The target is a DUF600 domain-containing protein from Caulobacter, or possibly one domain of it. Its binding site combines a helical surface rich in arginine and lysine with neighbouring strands and loops that carry small, nonpolar and acidic residues.

Target sequence: MADIDSPEGIYRHVGQALADSVAEPWSEIRLNIDVIDGSVGLTGDYTKTAGDVADLDVRKLDHTVSKALRNLHRLTASSAHEPWSKAVFSLKSDGAFDLKYDYAAA

The starting design is a helical minibinder of 90 residues: MDEFESKEEVLAYVNEAARQAKEAIENGDKIEGRDIALDLIEDLIRQDRAEDQAEFIRQLPKELQELLKRFVKRNYPNDMKELEELLKSQ

Folding the sequences together gives this model.
Amino acid sequence: MADIDSPEGIYRHVGQALADSVAEPWSEIRLNIDVIDGSVGLTGDYTKTAGDVADLDVRKLDHTVSKALRNLHRLTASSAHEPWSKAVFSLKSDGAFDLKYDYAAA
Amino acid sequence: MDEFESKEEVLAYVNEAARQAKEAIENGDKIEGRDIALDLIEDLIRQDRAEDQAEFIRQLPKELQELLKRFVKRNYPNDMKELEELLKSQ
Repeated sequence: MADIDSPEGIYRHVGQALADSVAEPWSEIRLNIDVIDGSVGLTGDYTKTAGDVADLDVRKLDHTVSKALRNLHRLTASSAHEPWSKAVFSLKSDGAFDLKYDYAAA
Repeated sequence: MDEFESKEEVLAYVNEAARQAKEAIENGDKIEGRDIALDLIEDLIRQDRAEDQAEFIRQLPKELQELLKRFVKRNYPNDMKELEELLKSQ
């Protein structure tokens, strides 16, 4: 099973799940992560190679993605003064990824 | 990733998850209890099993029932419509 207990393992798992969820050629996938009450809400979109943007069907994500992101939130919250409440995970077709946190004003 | 094989399998899974989540809450392990509840409810939603969702929620401590209702309403509003009706009917 994927390593979802470390940040690096989580990034790999989420990236792989995003890539697996889109069945047509794409250049970038963006996953919006919203943390409320210790649970995560997911939305997203992807850019097709033709340039069009389509909604990401989050029901096609592996069911453990939410658990991985809950783990990430707990790992990163304990190491920072302010826990993040929103994040965007971006994955490009060459495998490059970026994760930007949005910290809530207390 | 696989769908549940039978009605008996789903029921056994729901009952065991509810028991484990309740035990976790009773032991003060809120993280474990919430994880168990969130993991199963999402799996049941993905498989479009509204009656099993309602059955699972009914077996949970009030704290977890309220968590799951808020989670489903926020993230799966269409699924929440049917779930609300099933929960009212008991």

Binder helix 2 supplies much of the starting interface. Its D35 and D39 form salt bridges with the target's basic cluster of K67, R70 and R74, while binder helix 4 meets target I36, D37 and S39. Both chains have an R70 and an R74, so watch which is meant.

All structures and binding effects here are predictions, not measurements, and may be mistaken. Each variant mutates the baseline, meaning the best binder so far.

## Variant 1

With D39->E and E42->Y, both in helix 2, the design ranks far worse. In the baseline, binder D39 pairs with target K67 and R70, and binder E42 hydrogen-bonds to target S66. The variant cannot be placed reliably on the target. The longer acid or the bulky ring may disturb this polar patch.

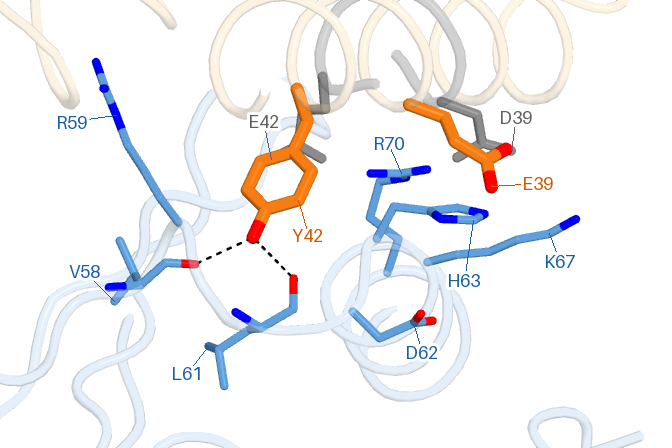
Binder mutations E42->Y and D39->E near target H63, K67 and R70, with old side chains gray, new ones orange and target residues blue. Each close-up shows one of several predicted models, with close polar atoms joined by dashes; the description keeps to bonds found in a majority of the models.

## Variant 2

L38->F, E42->D and R74->A make the modelled interaction much weaker. Binder L38 normally rests against target S39 and R70, and binder R74, in helix 4, against target I36. No dependable binding arrangement emerges. Crowding by phenylalanine, aspartate's shorter reach toward target S66 and the loss of arginine's packing are all possible causes.

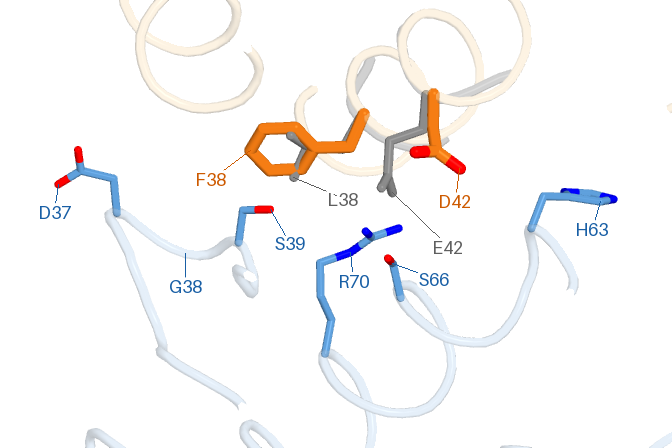
Binder L38->F and E42->D beside target S39, S66 and R70.

## Variant 3

The combination of L67->A in helix 4 and M80->I in helix 5 ranks worse. Binder L67 only grazes target D37, and alanine loses that touch. Position 80 has no persistent target contact either way. The contacts explain little, though packing within the binder may suffer.

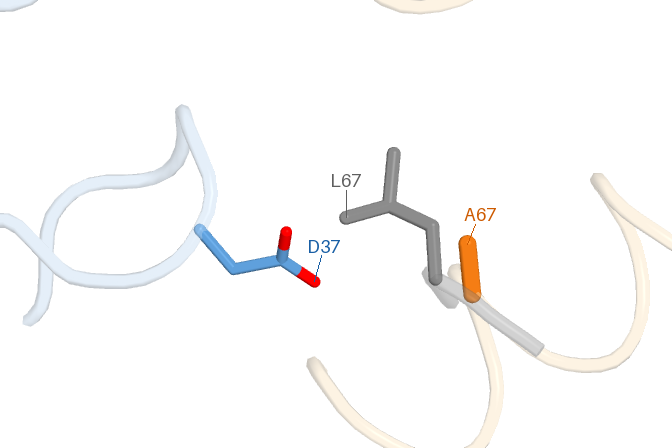
Binder L67->A near target D37.

## Variant 4

After L38->T and E42->L, the modelled interaction is far weaker. Threonine offers less nonpolar surface to target S39 and R70, and leucine's side chain cannot hydrogen-bond to target S66. Either could matter, but the complex is too uncertain to show new contacts.

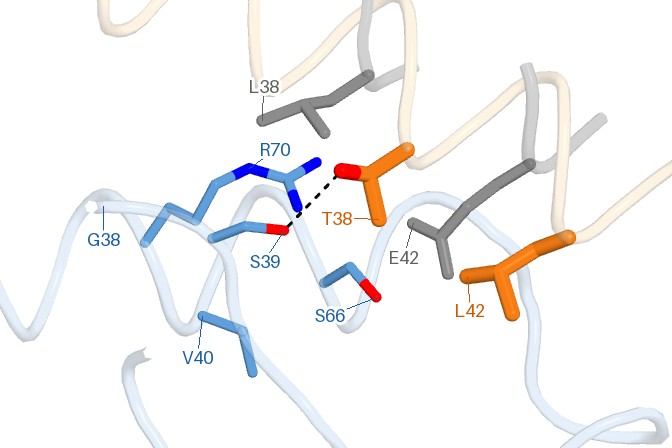
Binder L38->T and E42->L with target S39, S66 and R70.

## Variant 5

M1->S together with D39->T ranks far better and becomes the baseline. At the binder's N-terminus, serine gives up methionine's packing against target H63. Binder T39 replaces aspartate's salt bridges with a hydrogen bond to target R70, and binder D35 gains a backbone hydrogen bond with that same arginine.

A small neutral side chain may let helix 2 settle more favorably here, so a salt bridge is not automatically the best option. The effects of the two mutations cannot be separated, however.

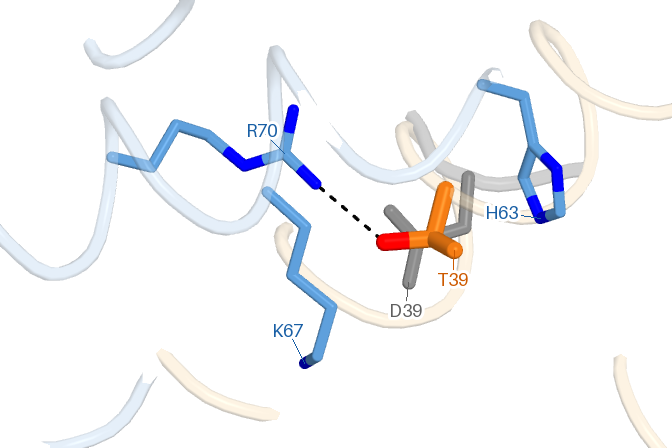
Binder D39->T among target H63, K67 and R70.

## Variant 6

Two loop mutations, D48->K and Y76->F, greatly weaken the modelled interaction. Neither residue at binder position 48 holds a target contact, and either ring at 76 merely brushes target R59. Binder I45, however, loses its backbone hydrogen bond with that arginine, suggesting an indirect disturbance at the end of helix 2.

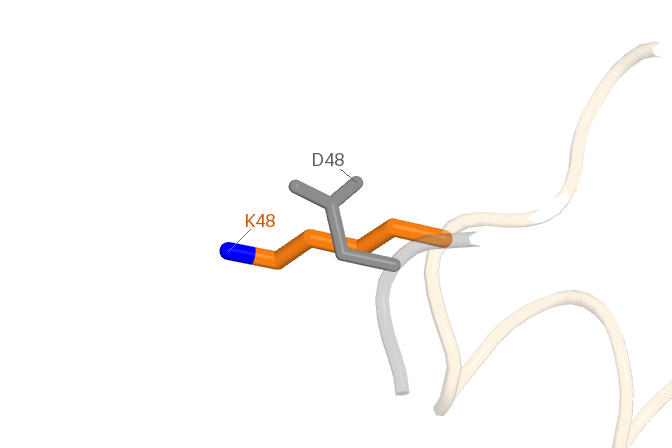
Binder D48->K, with no target residue close enough to draw.

## Variant 7

Carrying E42->W, L68->A and Y76->F, this variant ranks worse. Baseline E42 hydrogen-bonds to target S66 and forms a salt bridge with target R70. Tryptophan instead lies against target N32 to D34 and G41 to T43, with the binder docked differently. Binder A68 and F76 make no lasting target contact. The new packing apparently does not make up for what is lost.

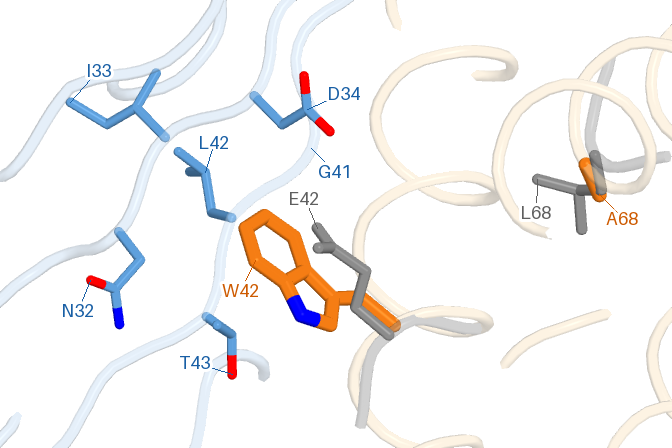
Binder E42->W and L68->A near target N32 to D34 and G41 to T43, with the old binder laid onto the new pose.

## Variant 8

Pairing E42->W with R74->Q leaves the modelled interaction much weaker. Besides removing the glutamate's polar contacts, it takes away binder R74, which pairs with target D34 and leans on target I36. Glutamine is shorter and cannot form a salt bridge. With no trustworthy placement of the binder, tryptophan's role remains unclear.

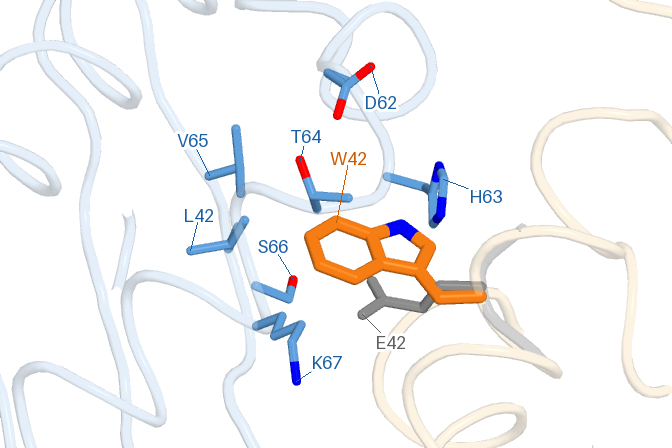
Binder E42->W near target L42, H63 and S66, with the variant laid onto the earlier design's pose.

## Variant 9

I31->V, R46->V and R74->Q rank far worse as a set. Binder R46, in helix 2, lies along target R59 and L61 to H63, hydrogen-bonding to backbone there. Valine lacks both the reach and the side-chain donors, and only skims target H63. Binder V31 nearly loses target R74, while binder Q74 moves to target G41.

Binder D43 and N75 gain hydrogen bonds, but binder D35 and E42 lose bonds to target R70, and binder F71 no longer packs against target S39. The exchange seems unfavorable overall.

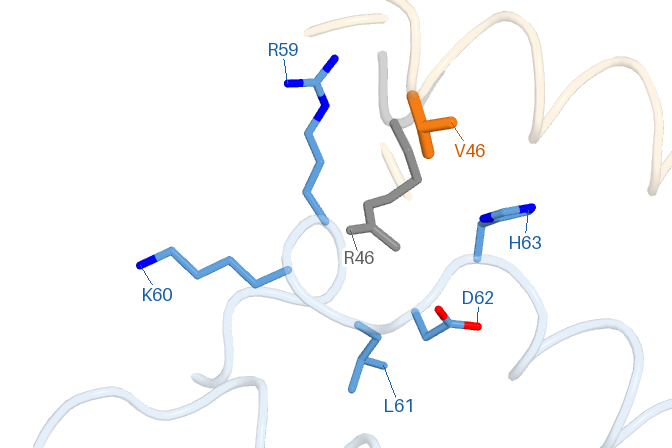
Binder R46->V beside target R59 to H63.

## Variant 10

The modelled interaction weakens sharply with D35->E, L67->F and Y76->F. Binder E35 keeps the salt bridges to target K67 and R70, and the new phenylalanines pack against target D37 and R59, respectively. Elsewhere, binder I31 loses its packing with target R74, and binder D2 hydrogen-bonds to target H63 but approaches the like-charged target D62. Those costs may outweigh the added contacts.

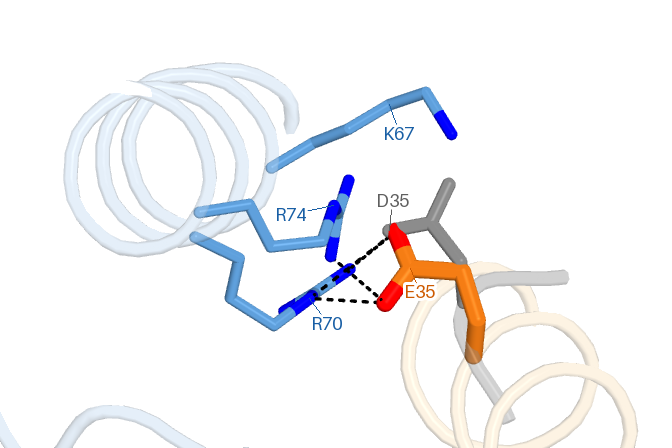
Binder D35->E with target K67, R70 and R74.

## Variant 11

A12->E, T39->D and I41->M produce a design that ranks far worse. Binder D39 recovers its salt bridges to target K67 and R70, but target R70 loses its backbone hydrogen bond with binder D35 and its salt bridge with binder E42. Neighbouring acids may compete for this arginine. Binder positions 12 and 41 have no steady target partner, though they could affect the fold.

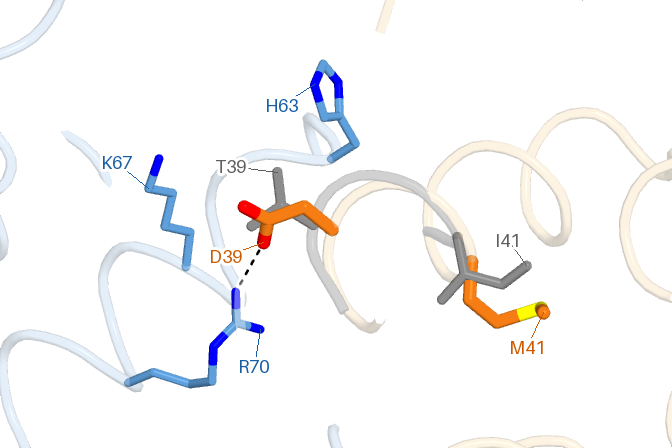
Binder T39->D and I41->M, shown with target H63, K67 and R70.

## Variant 12

In helix 4, R70->H and N75->A make the modelled interaction far weaker. Binder R70 forms a salt bridge with target D37, which a shorter, mostly neutral histidine is unlikely to preserve. Binder N75 only lightly touches target V40 to L42. The lost charge pair is a plausible cause, but the variant yields no reliable complex to inspect.

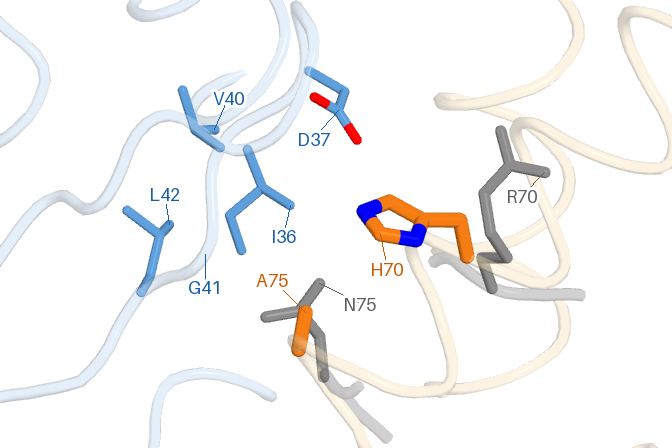
Binder R70->H and N75->A near target D37 and V40 to L42.

## Variant 13

With D35->E, L38->Y and F71->T, the binder ranks much worse. In the baseline, binder L38 and F71 both press against target S39, while binder D35 engages target K67 and R70. Enlarging one nonpolar residue and shrinking the other may spoil the fit, although the variant's position on the target is unresolved.

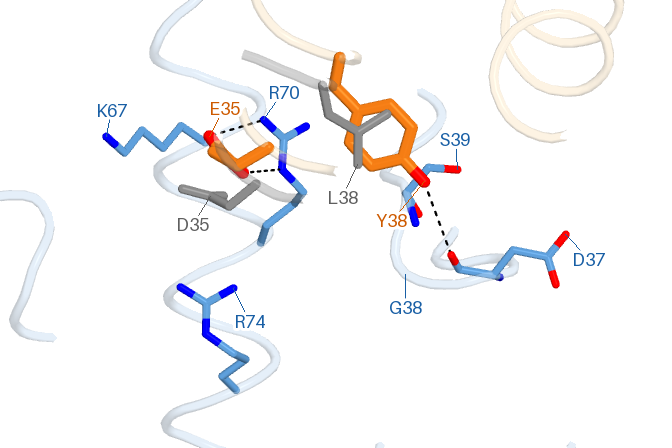
Binder L38->Y and D35->E beside target S39, K67, R70 and R74.

## Variant 14

D2->V plus E42->W gives a much weaker modelled interaction. Binder V2 makes only glancing contact with target D57 and R59, where aspartate had no regular partner. As in variant 7, the binder docks differently, trading the glutamate's polar bonds for tryptophan packing at target N32 to D34 and G41 to T43. That arrangement again appears less favorable.

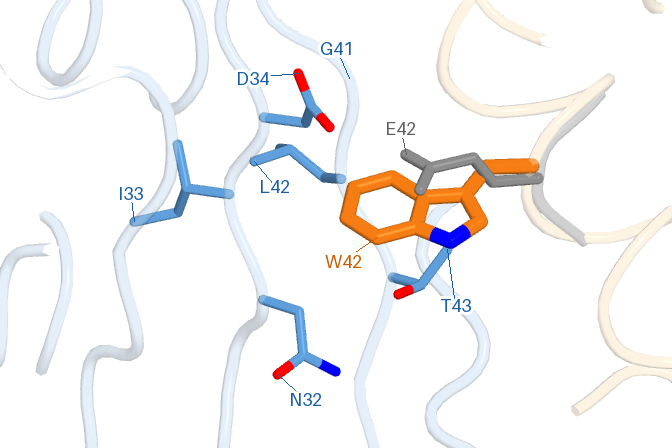
Binder E42->W against target N32 to D34 and G41 to T43, with the old binder superimposed on the new pose.

## Variant 15

The design with D2->E, T39->D and S89->E ranks worse. Binder positions 2 and 89 engage the target neither before nor after. Binder D39 loses threonine's hydrogen bond and hardly reaches target H63, K67 and R70. Binder D35 also loses its salt bridge to target K67 and backbone hydrogen bond with target R70. A new salt bridge from binder R74 to target D37 seems insufficient compensation.

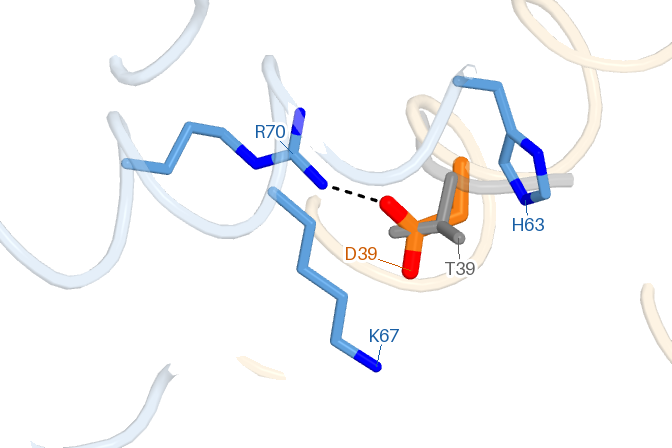
Binder T39->D near target H63, K67 and R70.

## Variant 16

I31->D and T39->D weaken the modelled interaction greatly. Binder D31 still rests on target R74 but forms no salt bridge, while binder D39 pairs with target R70. Binder D35 suffers the same losses as in variant 15, and binder E42 loses its salt bridge. Extra acids facing a basic surface can apparently displace existing interactions.

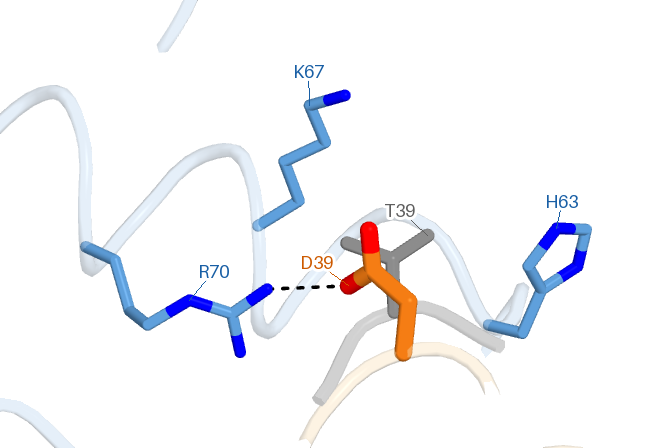
Binder T39->D alongside target H63, K67 and R70.

## Variant 17

Combining T39->D with F71->A gives a far worse rank. Binder D39 bridges to target K67 and R70, but alanine keeps little of phenylalanine's contact with target S39. Binder D35 loses the same bonds again, and binder R46 loses its hydrogen bond to the target L61 backbone. These scattered losses probably outweigh new packing between binder R34 and target G38.

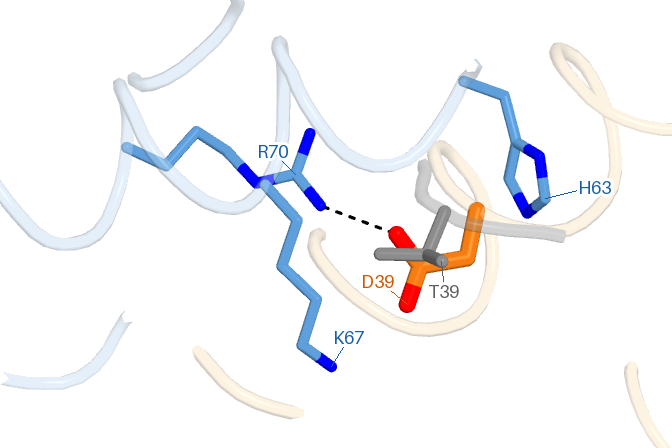
Binder T39->D with target H63, K67 and R70.

## Variant 18

With T39->D, E42->W and D48->K, the modelled interaction gets stronger, and all three mutations pass into the baseline. In place of glutamate's bonds, binder W42 packs against target L42, D62, H63 and S66 and hydrogen-bonds to the backbone of target L61 and D62. Tryptophan's broad ring and NH donor plausibly suit this partly polar surface.

Binder D39 pairs with target K67 and R70 and touches target H63, to which binder D43 now hydrogen-bonds. Binder K48, despite its like charge, packs against target R59, as does binder Y76. These gains seem to offset the now familiar losses at binder D35. Each mutation has also appeared in poorer variants, so the benefit probably depends on the combination.

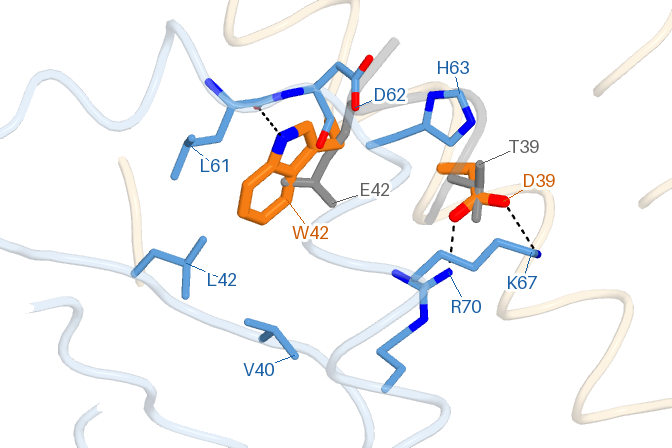
Binder E42->W and T39->D among target L42, L61, D62, H63, K67 and R70.

## Variant 19

D2->L with I45->V ranks far worse than the new baseline. Leucine removes a binder acid close to target D62, which might be expected to help. Binder I45 bonds to target R59 through backbone, which valine also has, but valine is smaller and less favorable in helices. No credible docking remains, and the old contacts do not settle the cause.

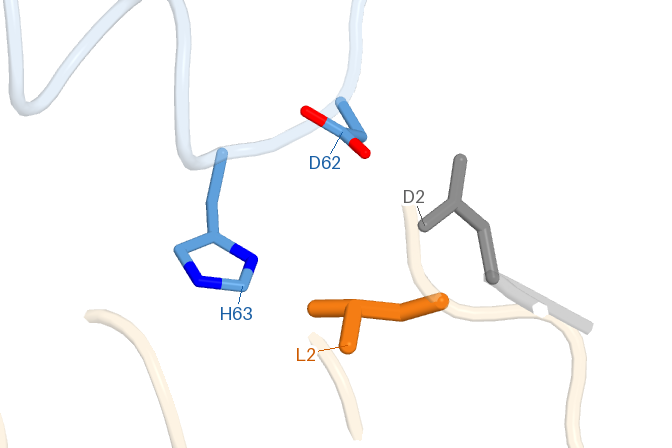
Binder D2->L near target D62 and H63, with the variant laid onto the earlier design's pose.

## What this target wants

Variant 18 is the best design overall and ranks far better than the start, with a confidently predicted interface. It carries M1->S, E42->W and D48->K, position 39 having returned to aspartate.

Final sequence: SDEFESKEEVLAYVNEAARQAKEAIENGDKIEGRDIALDLIWDLIRQKRAEDQAEFIRQLPKELQELLKRFVKRNYPNDMKELEELLKSQ

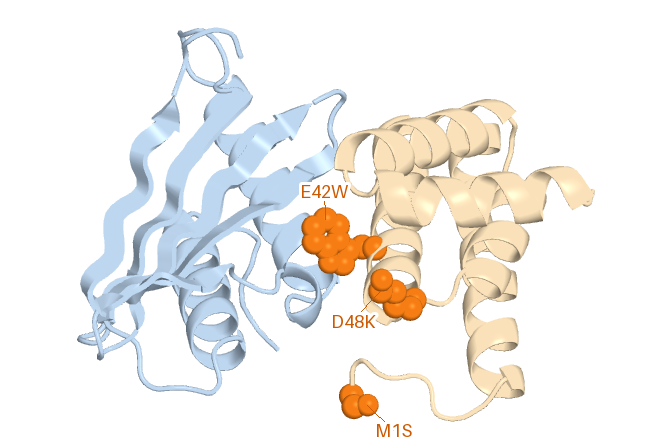
The final complex, with the target pale blue, the binder pale orange and side chains that differ from the start as orange spheres.

The predictions favor a helix that meets the target's K67, R70 and R74 with short, well-placed side chains: aspartate at binder position 35, and at 39 either threonine alongside binder E42 or aspartate alongside binder W42 and K48. That tryptophan is favored where it lies by target L61 to S66. Binder I31, L38 and F71 provide nonpolar packing, while binder I45, R46, K48, Y76 and D79 surround target R59. Binder arginines R34 and R70 complement target D37, and binder R74 reaches target I36 and S39.

Because every variant changes several residues, lessons about single positions remain inferences. Within that limit, the predictions favor keeping the long interface arginines and the size of the nonpolar residues. They argue against adding acids merely because the site is basic, and against introducing bulk at binder position 42 without neighbours that accommodate it.